Designing a nanobody against ribosomal protein uS11

This site on small ribosomal subunit protein uS11 poses a problem of mixed chemistry. Its strands expose leucine, isoleucine and tryptophan among small polar residues, with lysine and arginine close by. A binder must cover the oily surface while accommodating groups that would otherwise bond to water. All structures and binding effects described here are computed, not measured in a laboratory.

Target sequence: MISRLILHVLCTHNNTILSLTNYKGMILDWCSSGRSGFKCAKKSSTYAYQISTERICRKITSLGFKSIDVKIKGLGSGRDIVTRTILNMGISISSLSDITPTPHNGCRPKKKRRT

Starting nanobody: QVQLVESGGGLVQAGGSLRLSCAASRSSVNILLMGWYRQAPGKQRELVADITSDGRTNYADSVKGRFTIARDNAKNTAYLQMNSLKPEDTAVYYCNAIFLGYELNELWGQGTQVTVSS

Numbering runs sequentially along each chain, without an antibody numbering scheme. Replacements are always in the binder, and target residues are identified as such. Each variant is compared with the parent sequence, the best design up to that point.

Problem: What happens with Leu32→Ile, Thr57→Asn and Leu104→Tyr?

Solution: The variant comes out far behind in the prediction, with no reliable placement on the target. In the parent, Leu32 in CDR1 meets target Trp30, Thr57 has no steady partner, and Leu104 in CDR3 nestles among target His8, Val9, Leu10, Ile17 and Ser19. Tyrosine may be too bulky for that niche, though no replacement is isolated.

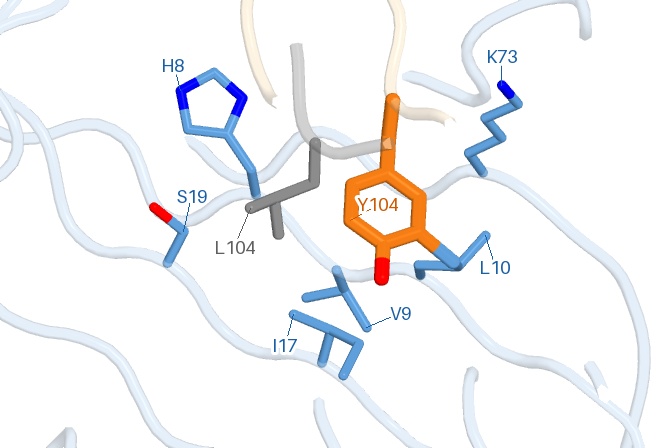
Leu104→Tyr near target His8, Leu10 and Ile17, with the old side chain gray, the new one orange and target residues blue. These views use one predicted model apiece and draw its polar contacts as dashes; the text follows the consensus of the predictions, so the two can differ.

Problem: How does a variant with Asn30→Phe, Tyr102→His and Asn105→Phe fare?

Solution: Predicted binding is about the same. Phe30 turns a glancing contact with target Ile27 into real packing, while Phe105 gives up a hydrogen bond to target Lys73. Gain and loss may cancel. Either ring at 102 only grazes target His8.

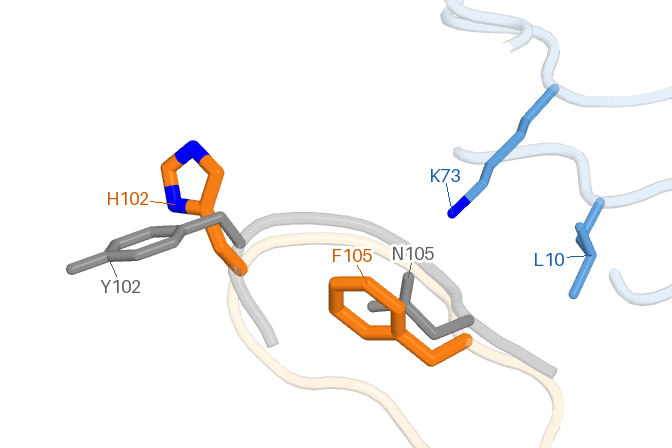
Asn105→Phe and Tyr102→His, with target Leu10 and Lys73.

Problem: What follows from Leu32→Tyr, Ser53→Asp and Leu100→Phe?

Solution: Predicted binding is stronger, and this becomes the parent sequence. The pose shifts. Tyr32 keeps leucine's contact with target Trp30, adds target Ile27 and hydrogen-bonds to target Ser19. Asp53 in CDR2 hydrogen-bonds to the tryptophan that serine only brushed. Phe100 in CDR3 extends beyond target Ile27 to target His8, Thr21 and Gly25. Broad rings plausibly suit this strand surface, but all three replacements add contacts.

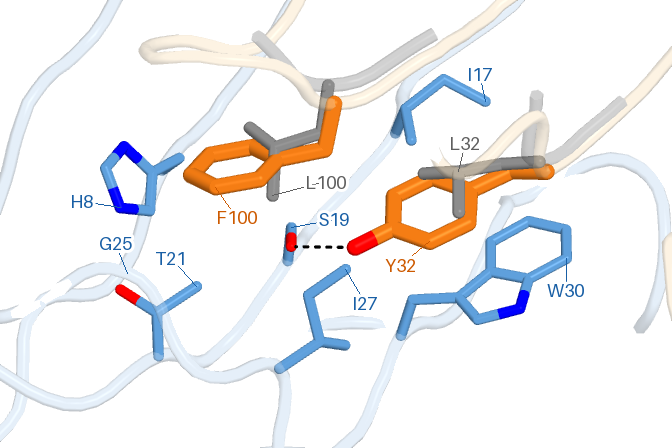
Leu100→Phe and Leu32→Tyr, with target His8, Ser19, Thr21, Ile27 and Trp30.

Problem: What is the effect of Asn30→Tyr and Leu33→Ile, both in CDR1?

Solution: The variant comes out ahead in the prediction, and both are carried forward. Tyr30 offers a larger face to target Ile27, which Asn30 already meets in the shifted pose. Leu33 only skims target Asn15, whereas Ile33 rests against target Trp30 and Gly37. Better nonpolar coverage may outweigh the contact lost between binder Leu104 and target Ser19.

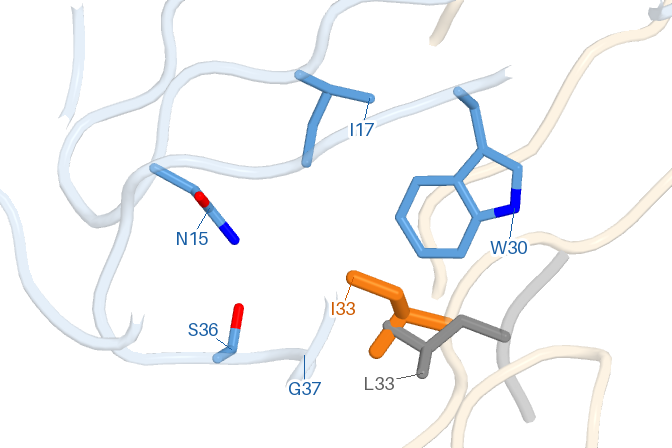
Leu33→Ile, with target Asn15, Trp30 and Gly37.

Problem: How do Tyr30→Phe, Thr52→Val and Arg56→Lys compare with the parent?

Solution: They are predicted to be harmless but bring no gain, so the parent stays. Phe30 still covers target Ile27 and Val52 still meets target Trp30, suggesting that neither hydroxyl matters much. Lys56 loses only a faint contact with target Phe38.

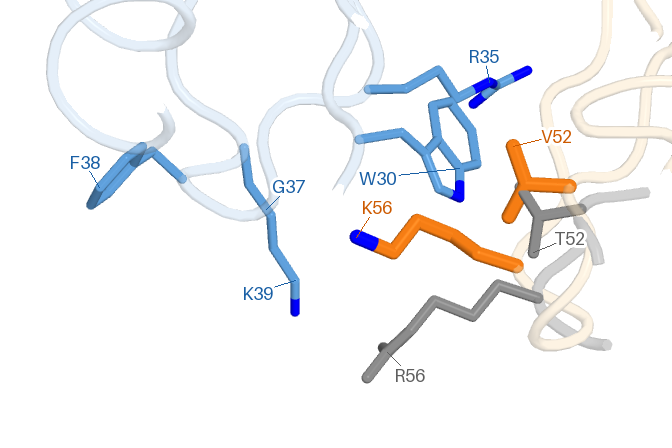
Thr52→Val and Arg56→Lys, with target Trp30, Arg35 and Phe38.

Problem: What do Asp53→Ser, Leu104→Arg and Asn105→Lys do?

Solution: The predicted effect is strongly negative, and no dependable complex emerges. Asp53 and Asn105 had hydrogen-bonded to target Trp30 and Lys73, respectively. Arginine at 104 would put a charge into a largely nonpolar niche, and both new cations would lie near the target's lysine.

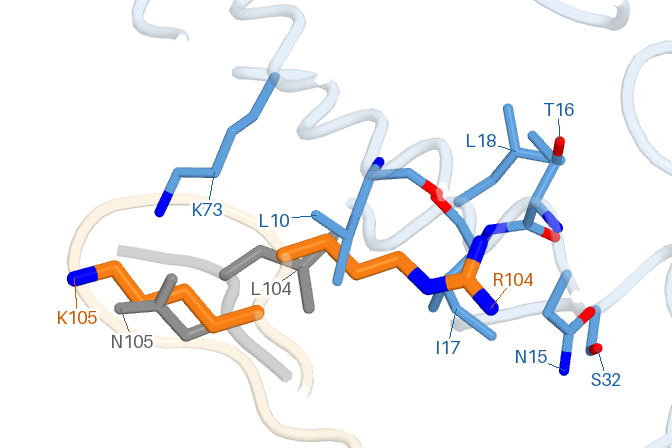
Leu104→Arg and Asn105→Lys laid onto the parent's pose, with target Leu10, Ile17 and Lys73.

Problem: What results from Tyr32→Asp and Glu103→Pro?

Solution: By the model, this variant is far less likely to bind, and its position is unresolved. Aspartate lacks the ring that spanned target Ser19, Ile27 and Trp30. Proline cannot form glutamate's salt bridge to target Lys73 and may also distort CDR3.

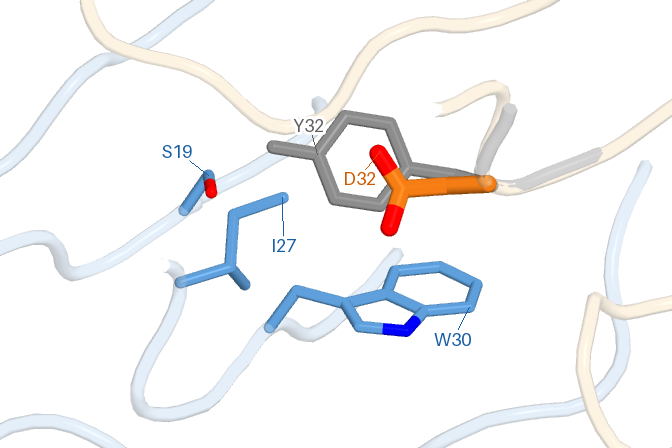
Tyr32→Asp laid onto the parent's pose, with target Ser19, Ile27 and Trp30.

Problem: What about Ile33→Leu, Thr52→Trp and Leu104→Gly?

Solution: Predicted binding is much weaker, without a trustworthy pose. Ile33 and Thr52 both adjoin target Trp30, where a second indole might not fit. Glycine would empty the niche beside target Leu10 and Ile17. The causes cannot be separated.

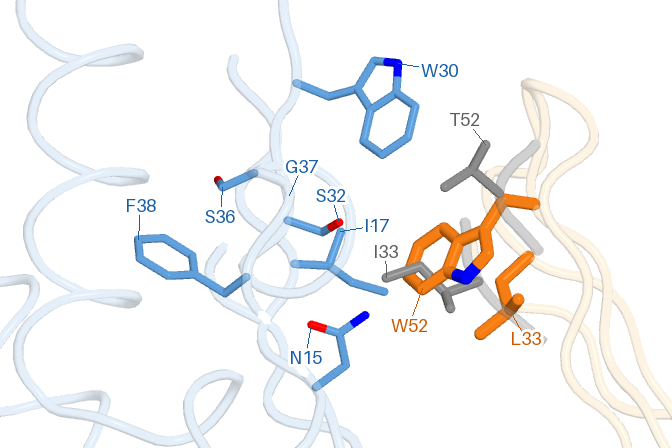
Thr52→Trp and Ile33→Leu, with target Trp30, Ser36 and Gly37.

Problem: How does the design respond to Asp50→His, Thr57→Leu and Glu103→Gln?

Solution: The combination is predicted to be very harmful. His50 loses aspartate's contact with target Ser36 and its hydrogen bond to the backbone of target Gly37. Gln103 reaches target Ile99 but holds target Lys73 by a hydrogen bond instead of a salt bridge. Position 57 loses only a light touch. Removing two acids beside a basic target is the likely cost.

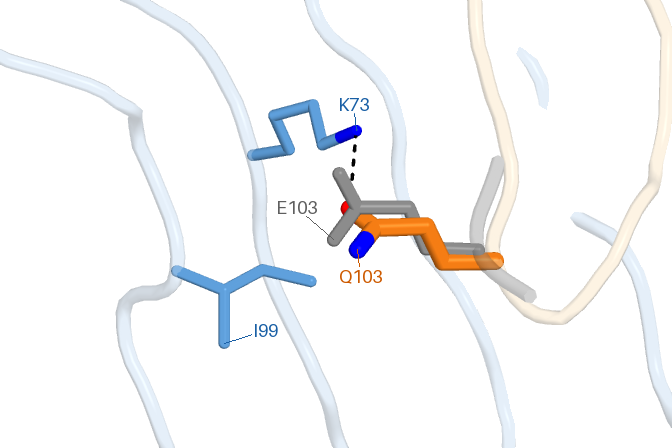
Glu103→Gln, with target Lys73 and Ile99.

Problem: What comes of Phe99→Tyr, Tyr102→Gly and Leu104→Met, all in CDR3?

Solution: The predicted effect is positive, and all three enter the parent sequence. Met104 keeps leucine's contacts, including a backbone hydrogen bond to target Lys73, and regains target Ser19. Its flexible chain may fit the niche more closely. Position 99 still has no steady partner and Gly102 only grazes target His8, so any contribution from them is probably indirect.

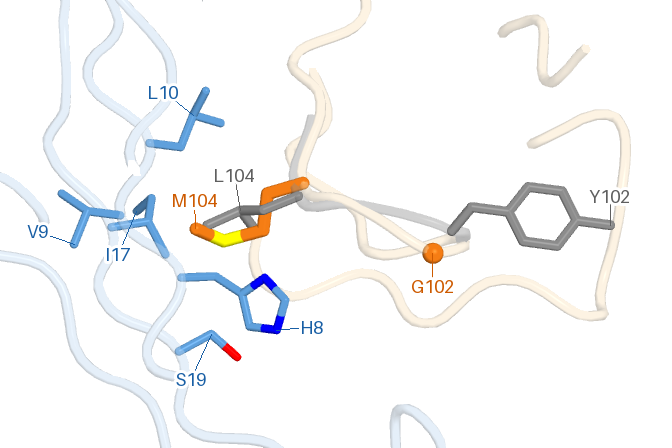
Leu104→Met and Tyr102→Gly, with target His8, Val9, Leu10, Ile17 and Ser19.

Problem: What happens with Tyr30→Phe, Tyr32→Phe and Asn58→Asp?

Solution: The variant falls behind in the prediction. Phe32 preserves the ring's packing but cannot hydrogen-bond to target Ser19. Asp58 loses target Ser36, and binder Thr52 loses target Arg35. Phe30 keeps target Ile27 and was tolerated earlier, so suspicion falls on the other two replacements.

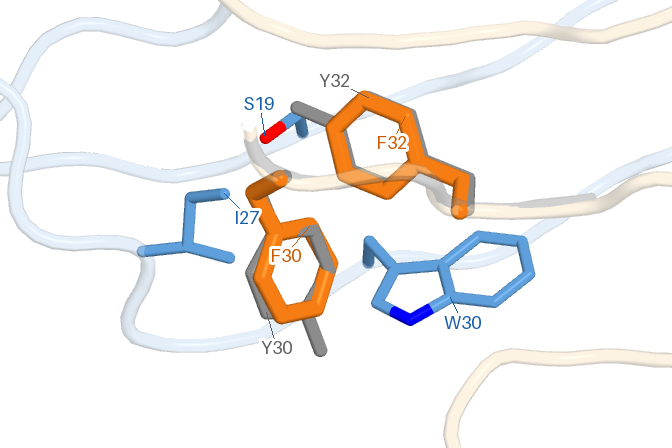
Tyr32→Phe and Tyr30→Phe, with target Ser19, Ile27 and Trp30.

Problem: How do Tyr32→Leu, Arg56→Ile and Phe100→Leu perform?

Solution: Predicted binding is far weaker. Leu32 retains only target Trp30, and Leu100 no longer reaches target Thr21 or Gly25. Ile56 still meets target Arg35 and removes a pairing of like charges, but that apparently cannot offset the loss of both rings.

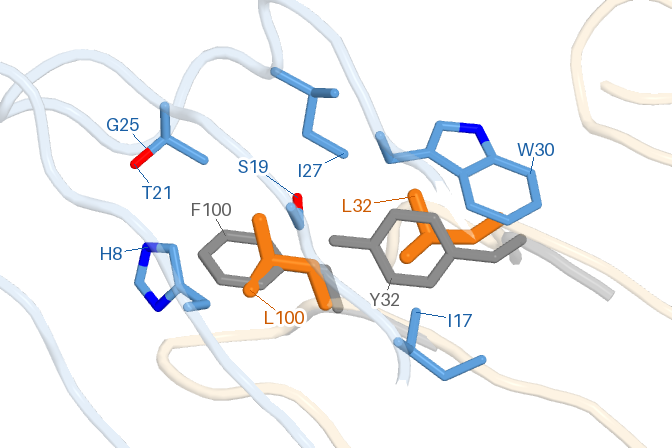
Phe100→Leu and Tyr32→Leu, with target Ser19, Thr21, Gly25, Ile27 and Trp30.

Problem: What is the outcome of Tyr32→Val and Asp53→Trp?

Solution: The model finds binding much less likely and settles on no clear arrangement. Valine is probably too short to span target Ser19, Ile27 and Trp30. Tryptophan replaces a small hydrogen-bond acceptor beside target Trp30 with a bulky ring.

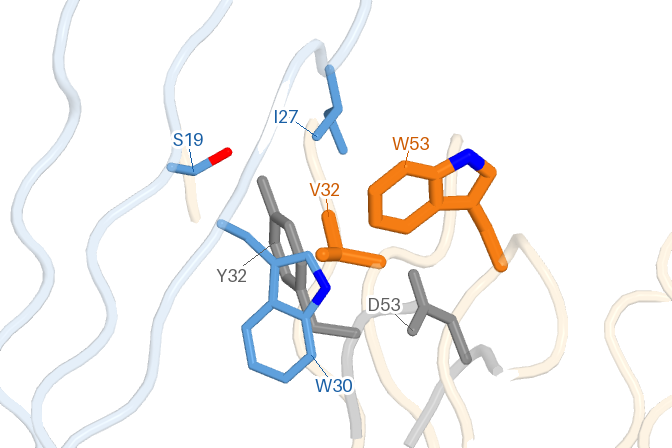
Tyr32→Val and Asp53→Trp, with target Ser19, Ile27 and Trp30.

Problem: What follows from Tyr32→Arg and Asp53→Ser?

Solution: This pair comes out far behind in the prediction, with no credible pose. Arginine has length but would lay a charge across target Ile27 and Trp30. Serine at 53 made little contact in the starting design and probably cannot replace aspartate's hydrogen bond.

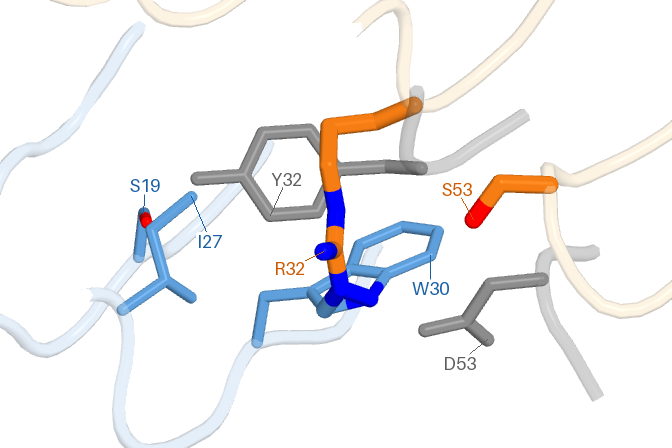
Tyr32→Arg and Asp53→Ser, with target Ser19, Ile27 and Trp30.

Problem: What do Arg56→Ile and Gly101→Leu change?

Solution: The predicted effect is neutral, and the parent is kept. Ile56 removes the like-charge pairing with target Arg35, but positions 56 and 52 both lose their packing against it, perhaps an even trade. Neither residue at 101 engages the target. This suggests that Ile56 did not drive the large drop seen alongside Leu32 and Leu100.

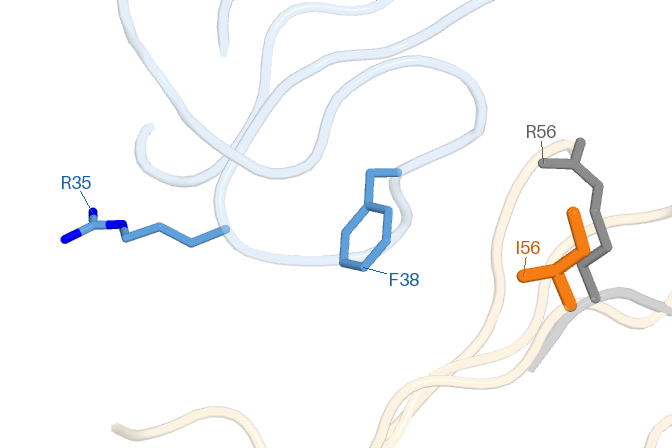
Arg56→Ile, with target Arg35 and Phe38.

Problem: How does a variant with Tyr30→Ile and Arg56→Trp fare?

Solution: Both together are predicted to be very harmful. Ile30 still meets target Ile27, while Trp56 only skims target Gly34 and Arg35. Elsewhere, binder Phe100 loses target Gly25 and Met104 loses target Val9, although binder Ile98 gains target Leu10. These modest changes do not fully explain so large a drop.

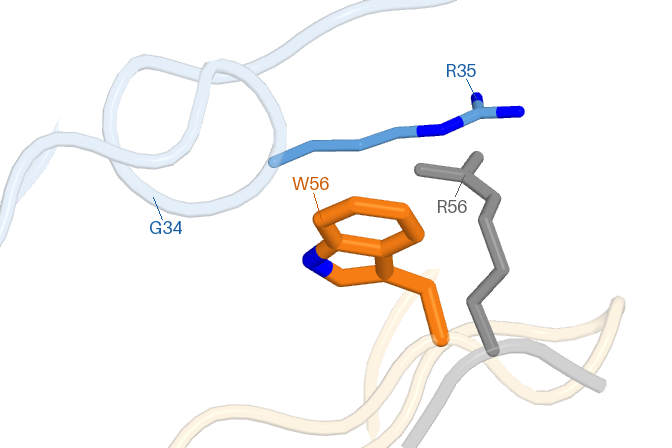
Arg56→Trp, with target Gly34 and Arg35.

Problem: What results from Tyr32→Leu, Asp50→Asn and Tyr59→Gly?

Solution: Predicted binding is weaker. Leu32 again gives up target Ser19 and Ile27. In this parent, Asp50 forms a salt bridge with target Arg35, and neutral Asn50 finds no steady partner. Position 59 makes no lasting contact either way, so the first two replacements are the likelier causes.

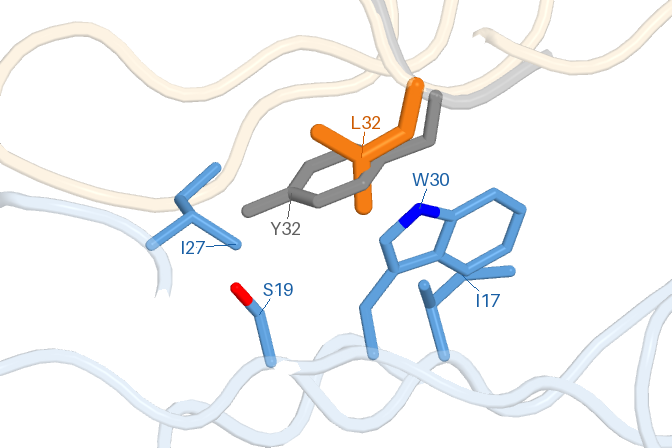
Tyr32→Leu, with target Ile17, Ser19, Ile27 and Trp30.

Problem: What is the effect of Tyr32→Phe, Glu103→Asp and Met104→Leu?

Solution: The variant is less likely to bind, by the model. Asp103 keeps the salt bridge to target Lys73, and Leu104 matches methionine's contacts. The clearest loss is the hydrogen bond from position 32 to target Ser19, which again points to the tyrosine hydroxyl without isolating it.

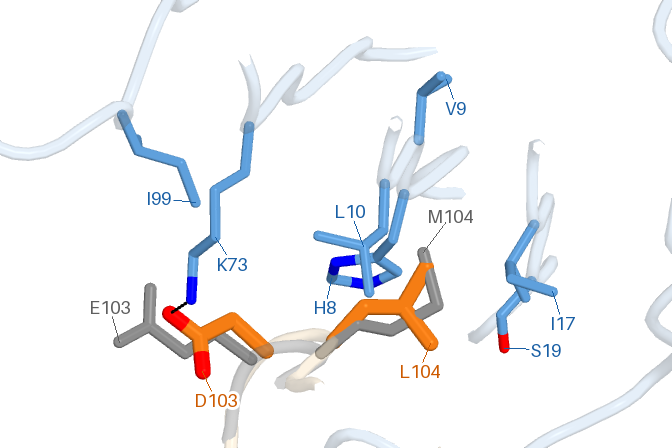
Met104→Leu and Glu103→Asp, with target Leu10, Ile17, Lys73 and Ile99.

The best design carries Asn30→Tyr, Leu32→Tyr, Leu33→Ile, Ser53→Asp, Phe99→Tyr, Leu100→Phe, Tyr102→Gly and Leu104→Met. It comes out far ahead of the start in the prediction, with a confidently modelled interface.

Final nanobody: QVQLVESGGGLVQAGGSLRLSCAASRSSVYIYIMGWYRQAPGKQRELVADITDDGRTNYADSVKGRFTIARDNAKNTAYLQMNSLKPEDTAVYYCNAIYFGGEMNELWGQGTQVTVSS

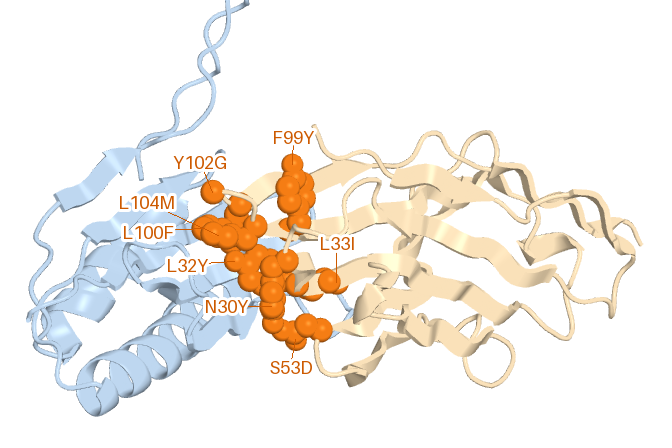
The final complex, with the target pale blue, the binder pale orange and side chains that differ from the start as orange spheres.

The predictions favor aromatic coverage of the target's strands and the region around its Ile27. Binder position 32 prefers tyrosine, which spans target Ile27 and Trp30 while bonding to target Ser19. Phenylalanine suits position 100, and either ring suits position 30. Around target Trp30, the model favors isoleucine at 33, a compact residue at 52 and aspartate at 53. Position 104 needs a medium-sized nonpolar chain, methionine or leucine, beside target Leu10 and Ile17. Acids at 50 and 103 pair with target Arg35 and Lys73.

Since replacements came in groups, the cautions are inferences. The predictions argue against replacing Tyr32, shrinking Phe100, neutralizing those acids, placing tryptophan at 52, 53 or 56, and giving position 104 a ring, a charge or no side chain.